Fitting a minibinder to a DUF4143 domain-containing protein

A phenylalanine sits in a loop near the very end of our target's chain, and several side chains of the starting binder gather around it. The target is a DUF4143 domain-containing protein from Candidatus Mancarchaeum acidiphilum, possibly just one domain of it, and the binder has 90 residues.

Here is the target: MERFSAKLKESMKAPRKLYVTDTGIACAVNFKSKEDKGRLMENVVAVELMRRIKYWNNNYSLYYWKDASDLEVDFLLRKDGKTDSLIQVTYASSIDEIKERETNSLVKASTEQNCKNLIIITWDIEDKISIKGKKIKLVPIWKWLTEDHKSVDFST

And here is the starting design: SKKYKLTVEKYIEDGQRVIKATQTNKKTGEKSVITLEEVNENGKRKIKIIEETAPPNVIIMIFHLKNGDIVVVIQSIDAMEQYVITLKAN

Every structure we discuss is a prediction, and every outcome comes from comparing those models, with nothing measured.

That phenylalanine is the target's Phe154. At the start, the binder's seventh strand pairs with the backbone there, while its fifth and sixth strands lie against the target's helices. Edits always refer to the binder, and we compare each mutant with the current lead, initially the starting design.

We begin with p.Ile47Asn+p.Val58Ile+p.Ile60Tyr+p.Glu81Tyr, which ranks worse. The binder's Ile60, in the fifth strand, rests on the target's Tyr19, whereas tyrosine only grazes the target's Ala28. The other new side chains make no lasting contact. The binder also shifts, and its Arg17 and Ile19 leave the target's Phe154. Lost packing may be the cost, but we cannot blame any single edit.

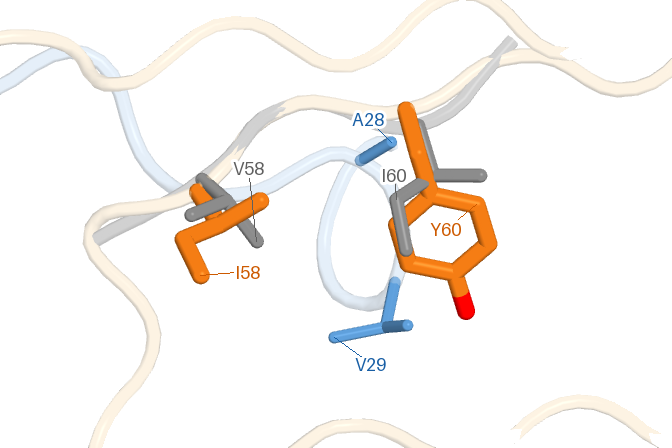
The edits p.Ile60Tyr and p.Val58Ile near the target's Ala28 and Val29, with the old binder laid onto the new pose, old side chains gray, new ones orange and target residues blue. Here and below, any dashes link polar atoms that lie close in one sampled model; some don't hold up in repeat predictions, and the text doesn't count them.

The mutant p.Lys2Asp+p.Met80Leu ranks better and becomes the current lead. Position 2, in a loop, has no stable contact either way. In the seventh strand, the binder's Met80 lies against the target's Met50 and Arg51, and leucine keeps both while adding Lys54. Arginine and lysine have long hydrocarbon stems that can suit a leucine, so this is the likelier source of the gain, though the edits are not tested apart.

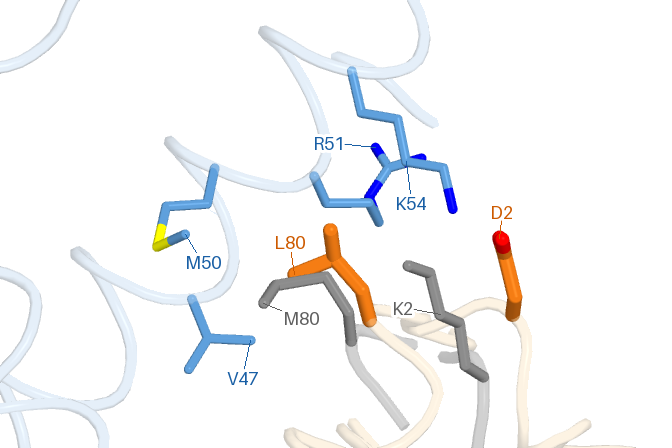
The edits p.Met80Leu and p.Lys2Asp, with the target's Val47, Met50, Arg51 and Lys54.

With p.Leu65Ile+p.Gln82Arg, the design ranks lower. Isoleucine, like leucine, touches the target's Trp142. The binder's Gln82, in the seventh strand, hydrogen bonds to the target's His149 and the backbone of Leu145. Arginine retains those bonds and adds a salt bridge to the target's Glu48, but brings positive charge near its Arg51 and Arg52. Repulsion or a changed fit at position 65 could be responsible.

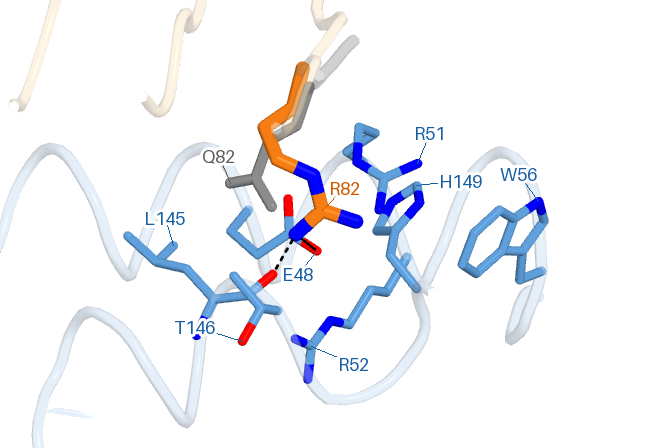
The edit p.Gln82Arg among the target's Glu48, Arg51, Arg52, Leu145 and His149.

Next comes p.Ser76Ile+p.Val84Lys, ranking far worse. The binder's Val84, in the seventh strand, nestles against the target's Thr146 and His149. Lysine instead reaches for the target's Glu48 and the Leu145 backbone, while position 76 loses its faint touch on the target's Val47. The binder moves, and its Gln75 and Gln82 lose hydrogen bonds to the target's backbone. A new salt bridge apparently cannot pay for that rearrangement.

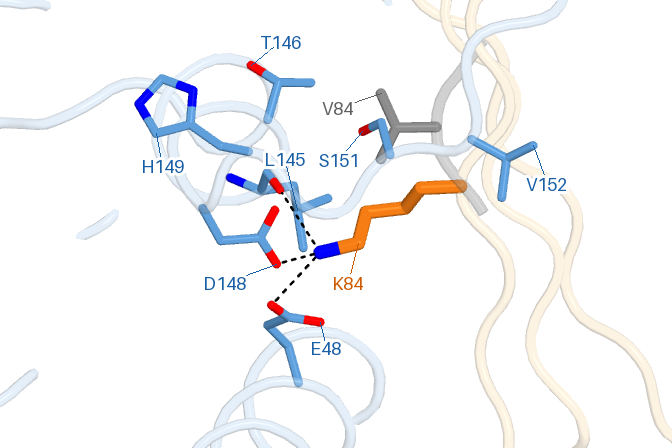
The edit p.Val84Lys, with the target's Glu48, Leu145, Thr146, His149 and Val152.

On its own, p.Leu65Met ranks worse. Both side chains meet the target's Trp142 from the end of the fifth strand. Elsewhere, the binder's Gln82 and Val84 let go of the target's His149, and Val84 engages Ser151 and Val152 instead. Leucine's shape may fit the tryptophan better, but the contacts give no clear explanation.

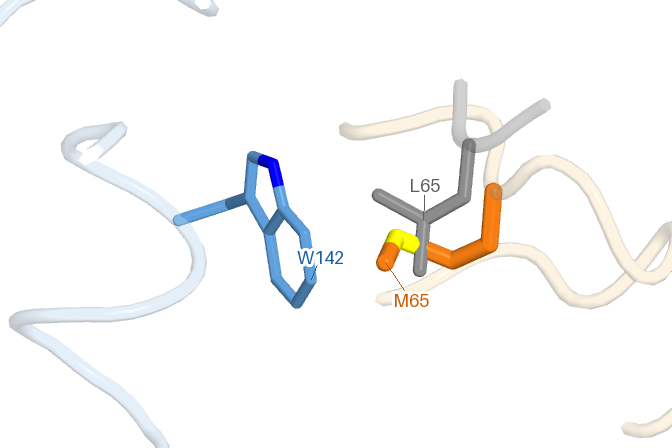
The edit p.Leu65Met beside the target's Trp142.

The ranking stays about level for p.Ile34Leu, so we keep the current lead. Isoleucine in the third strand touches the target's Tyr19, and leucine does not. That contact seems dispensable.

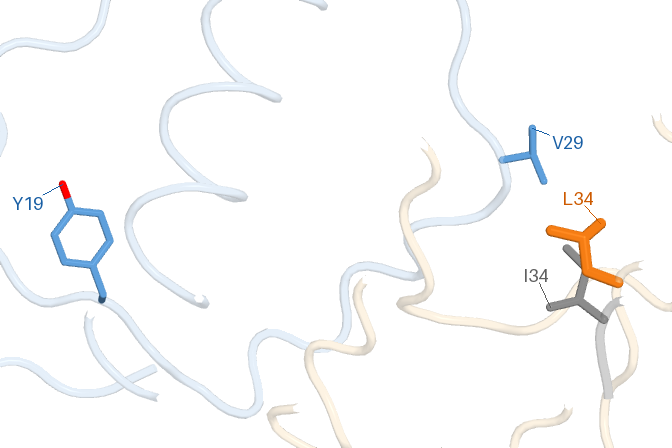
The edit p.Ile34Leu near the target's Tyr19 and Val29.

A charge reversal, p.Lys46Glu, also ranks about the same. Lysine in the fourth strand leans on the target's Ile25, while glutamate finds no regular partner, suggesting that this edge contributes little.

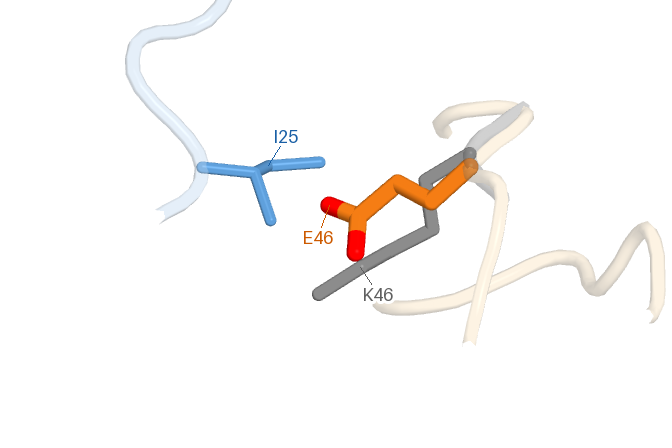
The edit p.Lys46Glu near the target's Ile25.

For p.Arg17Pro, the ranking hardly moves. Arginine in the second strand lies on the target's Phe154, and proline does not. The binder shifts, taking its Lys10 and Ile19 off the ring too. Proline generally suits strands poorly, so the tolerance is surprising and suggests that this side of the ring need not be covered.

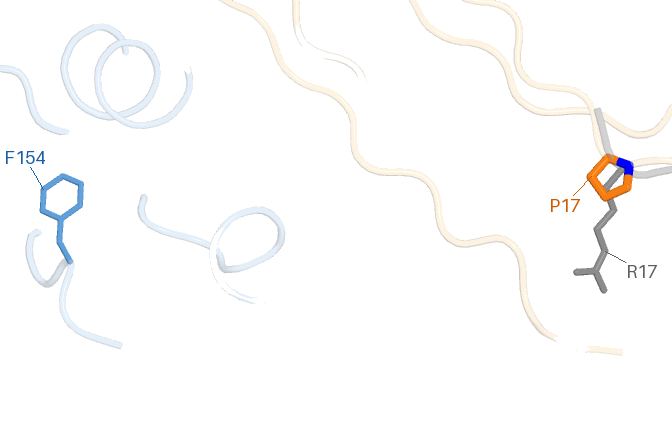
The edit p.Arg17Pro near the target's Phe154.

The mutant p.Gln82Lys ranks higher, and we carry it forward. Lysine gives up glutamine's hydrogen bond to the target's His149 but keeps the one to the Leu145 backbone. It lies along the target's Glu48, Arg51 and His149 and forms a salt bridge with Glu48, while the binder's Val84 gains backbone pairing with the target's Val152. The salt bridge plausibly outweighs the nearby positive charges. Arginine makes much the same contacts, so its mutant may have suffered from the bulkier head group or the accompanying p.Leu65Ile.

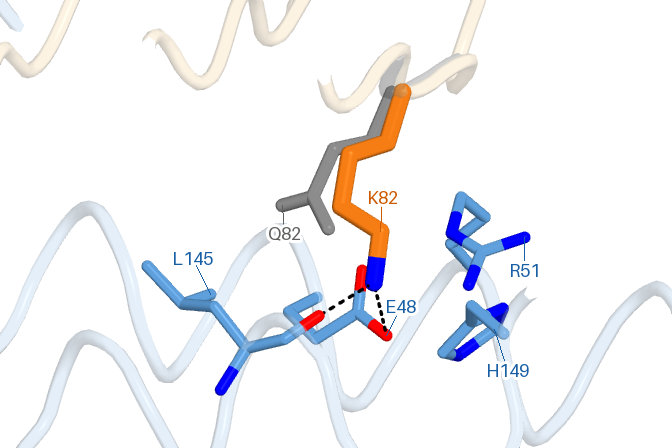
The edit p.Gln82Lys, with the target's Glu48, Arg51, Leu145 and His149.

Now p.Arg17Gln+p.Val73Thr+p.Gln75Tyr+p.Leu87Glu ranks far lower. In the sixth strand, polar threonine nearly loses valine's hold on the target's Leu145. Tyrosine trades glutamine's hydrogen bond to the target's Val44 backbone for one to Glu48. Positions 17 and 87 both leave the target's Phe154, and backbone pairing along the seventh strand is lost in part. Making hydrophobic contact positions polar is a reasonable suspect, although the effects are entangled.

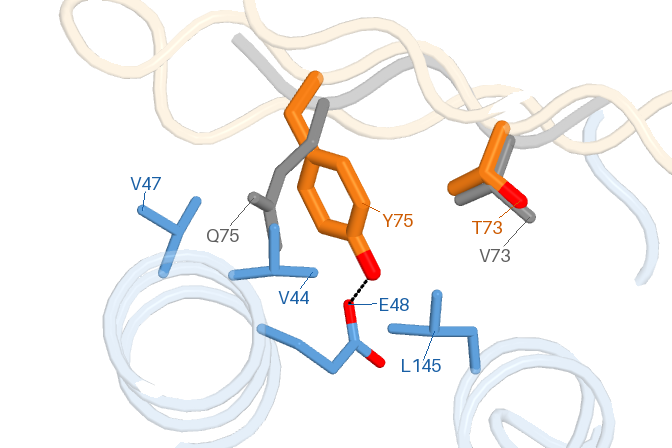
The edits p.Gln75Tyr and p.Val73Thr, with the target's Val44, Val47, Glu48 and Leu145.

The combination p.Val18Ile+p.Glu52Lys+p.Lys82Ser+p.Lys88Phe ranks worse. Serine at 82 still hydrogen bonds to the target's Glu48, but lacks lysine's charge and reach. Reversing the charge at 52, in the fourth strand, removes a salt bridge to the target's Lys17. Position 18 remains marginal, and phenylalanine at 88 settles against the target's Asp153. The lost charge pairs could account for the drop.

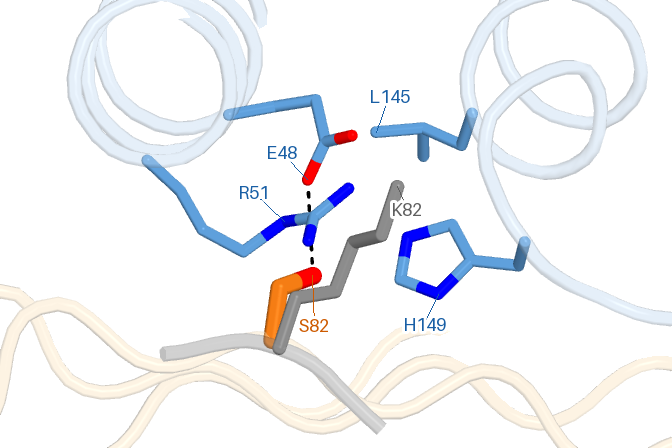
The edit p.Lys82Ser, with the target's Glu48, Arg51, Leu145 and His149.

We find p.Ile12Leu+p.Gln75Leu roughly tied with the current lead, which stays. Position 12, in the first strand, comes off the target's Phe154. Leucine at 75 keeps contact with the target's Val47 but loses Val44, including the hydrogen bond. That bond therefore looks optional, and its loss alone is unlikely to explain the tyrosine mutant.

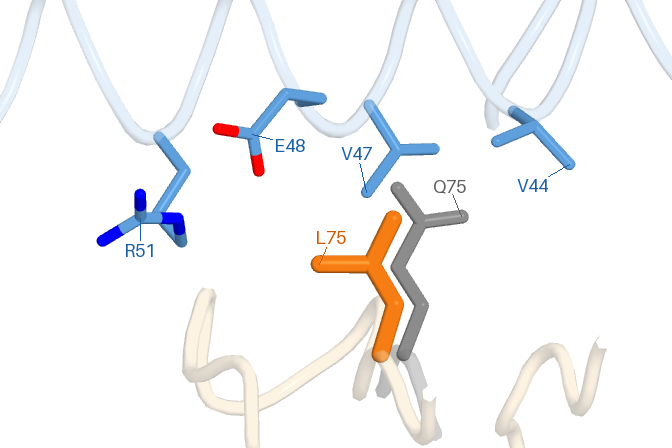
The edit p.Gln75Leu, with the target's Val44, Val47, Glu48 and Arg51.

A much lower ranking follows p.Ser76Ala+p.Leu80Phe+p.Glu81Gly+p.Ile85Leu. Phenylalanine at 80 stays on the target's Met50 and Arg51 but exchanges Lys54 for Tyr55. Position 85 leaves the target's Phe154, and positions 76 and 81 lose glancing contacts. These changes seem modest for such a fall. Glycine may loosen the seventh strand, but that is conjecture.

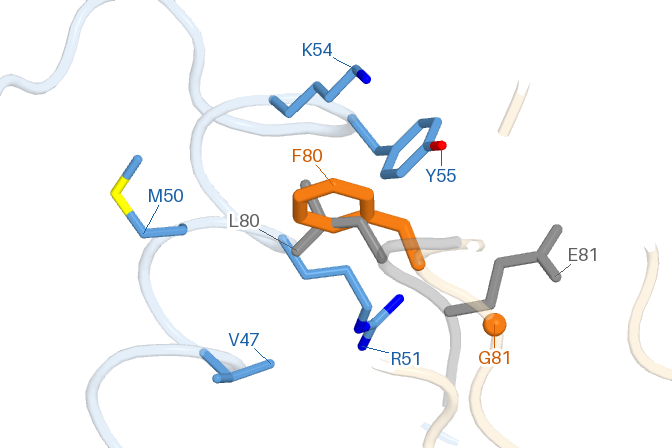
The edits p.Leu80Phe and p.Glu81Gly, with the target's Met50, Arg51, Lys54 and Tyr55.

The mutant p.Ile19Met+p.Pro56Glu+p.Val71Ile+p.Ile77Val ranks better and takes over as the current lead. Methionine in the second strand rests on the target's Phe154, which isoleucine only skims. In the sixth strand, the larger Ile71 turns a faint touch on the target's Thr146 into packing against both Thr146 and Trp142. The binder's Val77, in a loop, keeps the target's Met12 and adds Val47, while its Glu56 makes no stable contact. The binder's Lys82 also gains a salt bridge to the target's Asp148. Closer hydrophobic fit probably helps, but the edits share the credit.

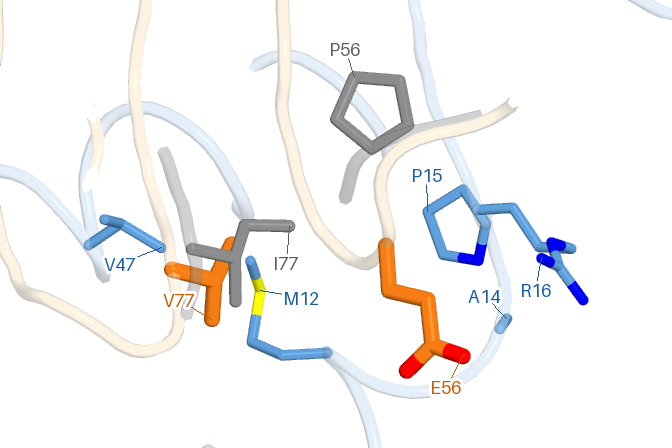
The edits p.Ile77Val and p.Pro56Glu, with the target's Met12, Pro15, Arg16 and Val47.

Then p.Ile49Thr+p.Ala54Ser+p.Leu65Phe+p.Lys88Pro ranks lower. Threonine at 49 gains a hydrogen bond to the target's Lys17, and positions 54 and 88 contribute little contact before or after. Phenylalanine at 65 keeps the target's Trp142 and adds Asp22. However, the binder shifts, and its Phe63 comes away from the target's Trp123, Ile141 and Leu145. The bigger ring may be displacing its neighbour from that hydrophobic patch.

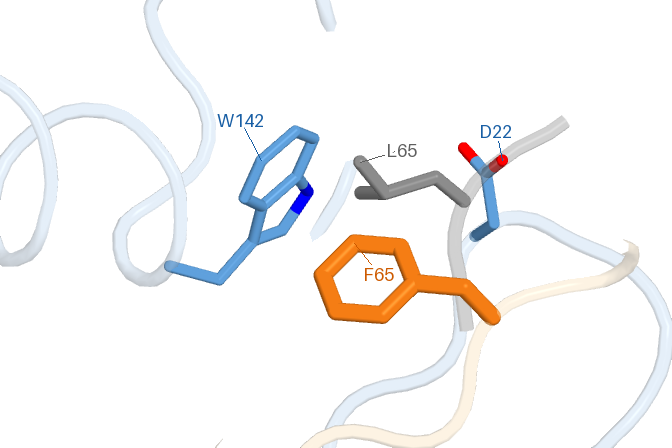
The edit p.Leu65Phe, with the target's Asp22 and Trp142.

With p.Lys46Arg, the ranking is essentially unchanged, and the current lead stands. Neither side chain holds a contact with the target here, consistent with the tolerance for glutamate.

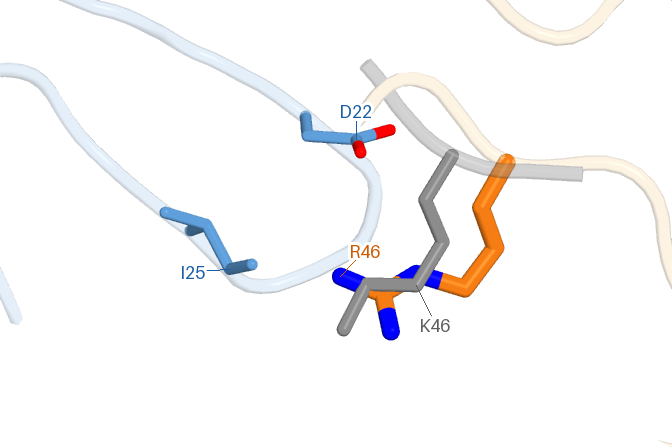
The edit p.Lys46Arg near the target's Asp22 and Ile25.

Our best design thus carries p.Lys2Asp+p.Ile19Met+p.Pro56Glu+p.Val71Ile+p.Ile77Val+p.Met80Leu+p.Gln82Lys. It ranks far better than the start, and its interface is predicted with confidence.

Its sequence is: SDKYKLTVEKYIEDGQRVMKATQTNKKTGEKSVITLEEVNENGKRKIKIIEETAPENVIIMIFHLKNGDIIVVIQSVDALEKYVITLKAN

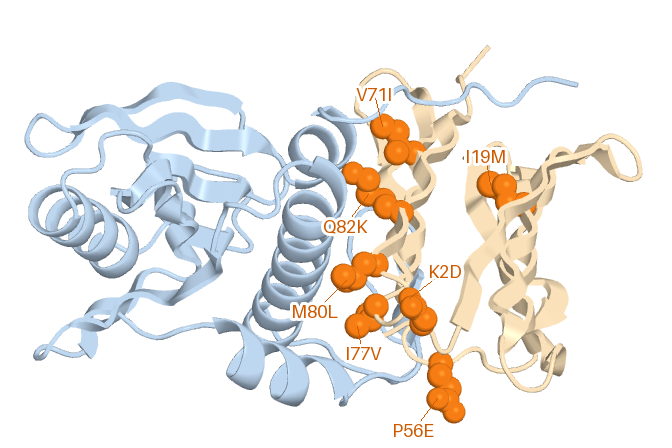
The whole final complex, with the target pale blue, the binder pale orange and side chains that differ from the start as orange spheres.

So what does this target want? The predictions favor a hydrophobic face on the binder, with Ile59, Met61, Phe63, Leu65, Ile71 and Val73 covering the target's Val44, Trp123, Ile141, Trp142, Leu145 and Thr146. Leucine is preferred at 65, since every mutant replacing it ranks lower. Beside this face, they favor valine at 77 and leucine at 80, both introduced alongside other edits, while 75 accepts glutamine or leucine.

The clearest single gain is lysine at 82, which pairs with the target's Glu48 and, in the best design, Asp148. Further along, the models favor a compact valine at 84 and backbone pairing between the binder's Thr86 and the target's Val152 and Phe154. The binder's Met19 and Leu87 help cover the Phe154 ring, though some of that cover appears expendable, and positions 34 and 46 tolerate the changes tried.

Judging from combined edits, the predictions argue against lysine at 84, polar replacements at 73 and 87, aromatic rings at 65, 75 and 80, and glycine at 81. Above all, they disfavor gaining a new contact at the price of moving the binder off its existing ones.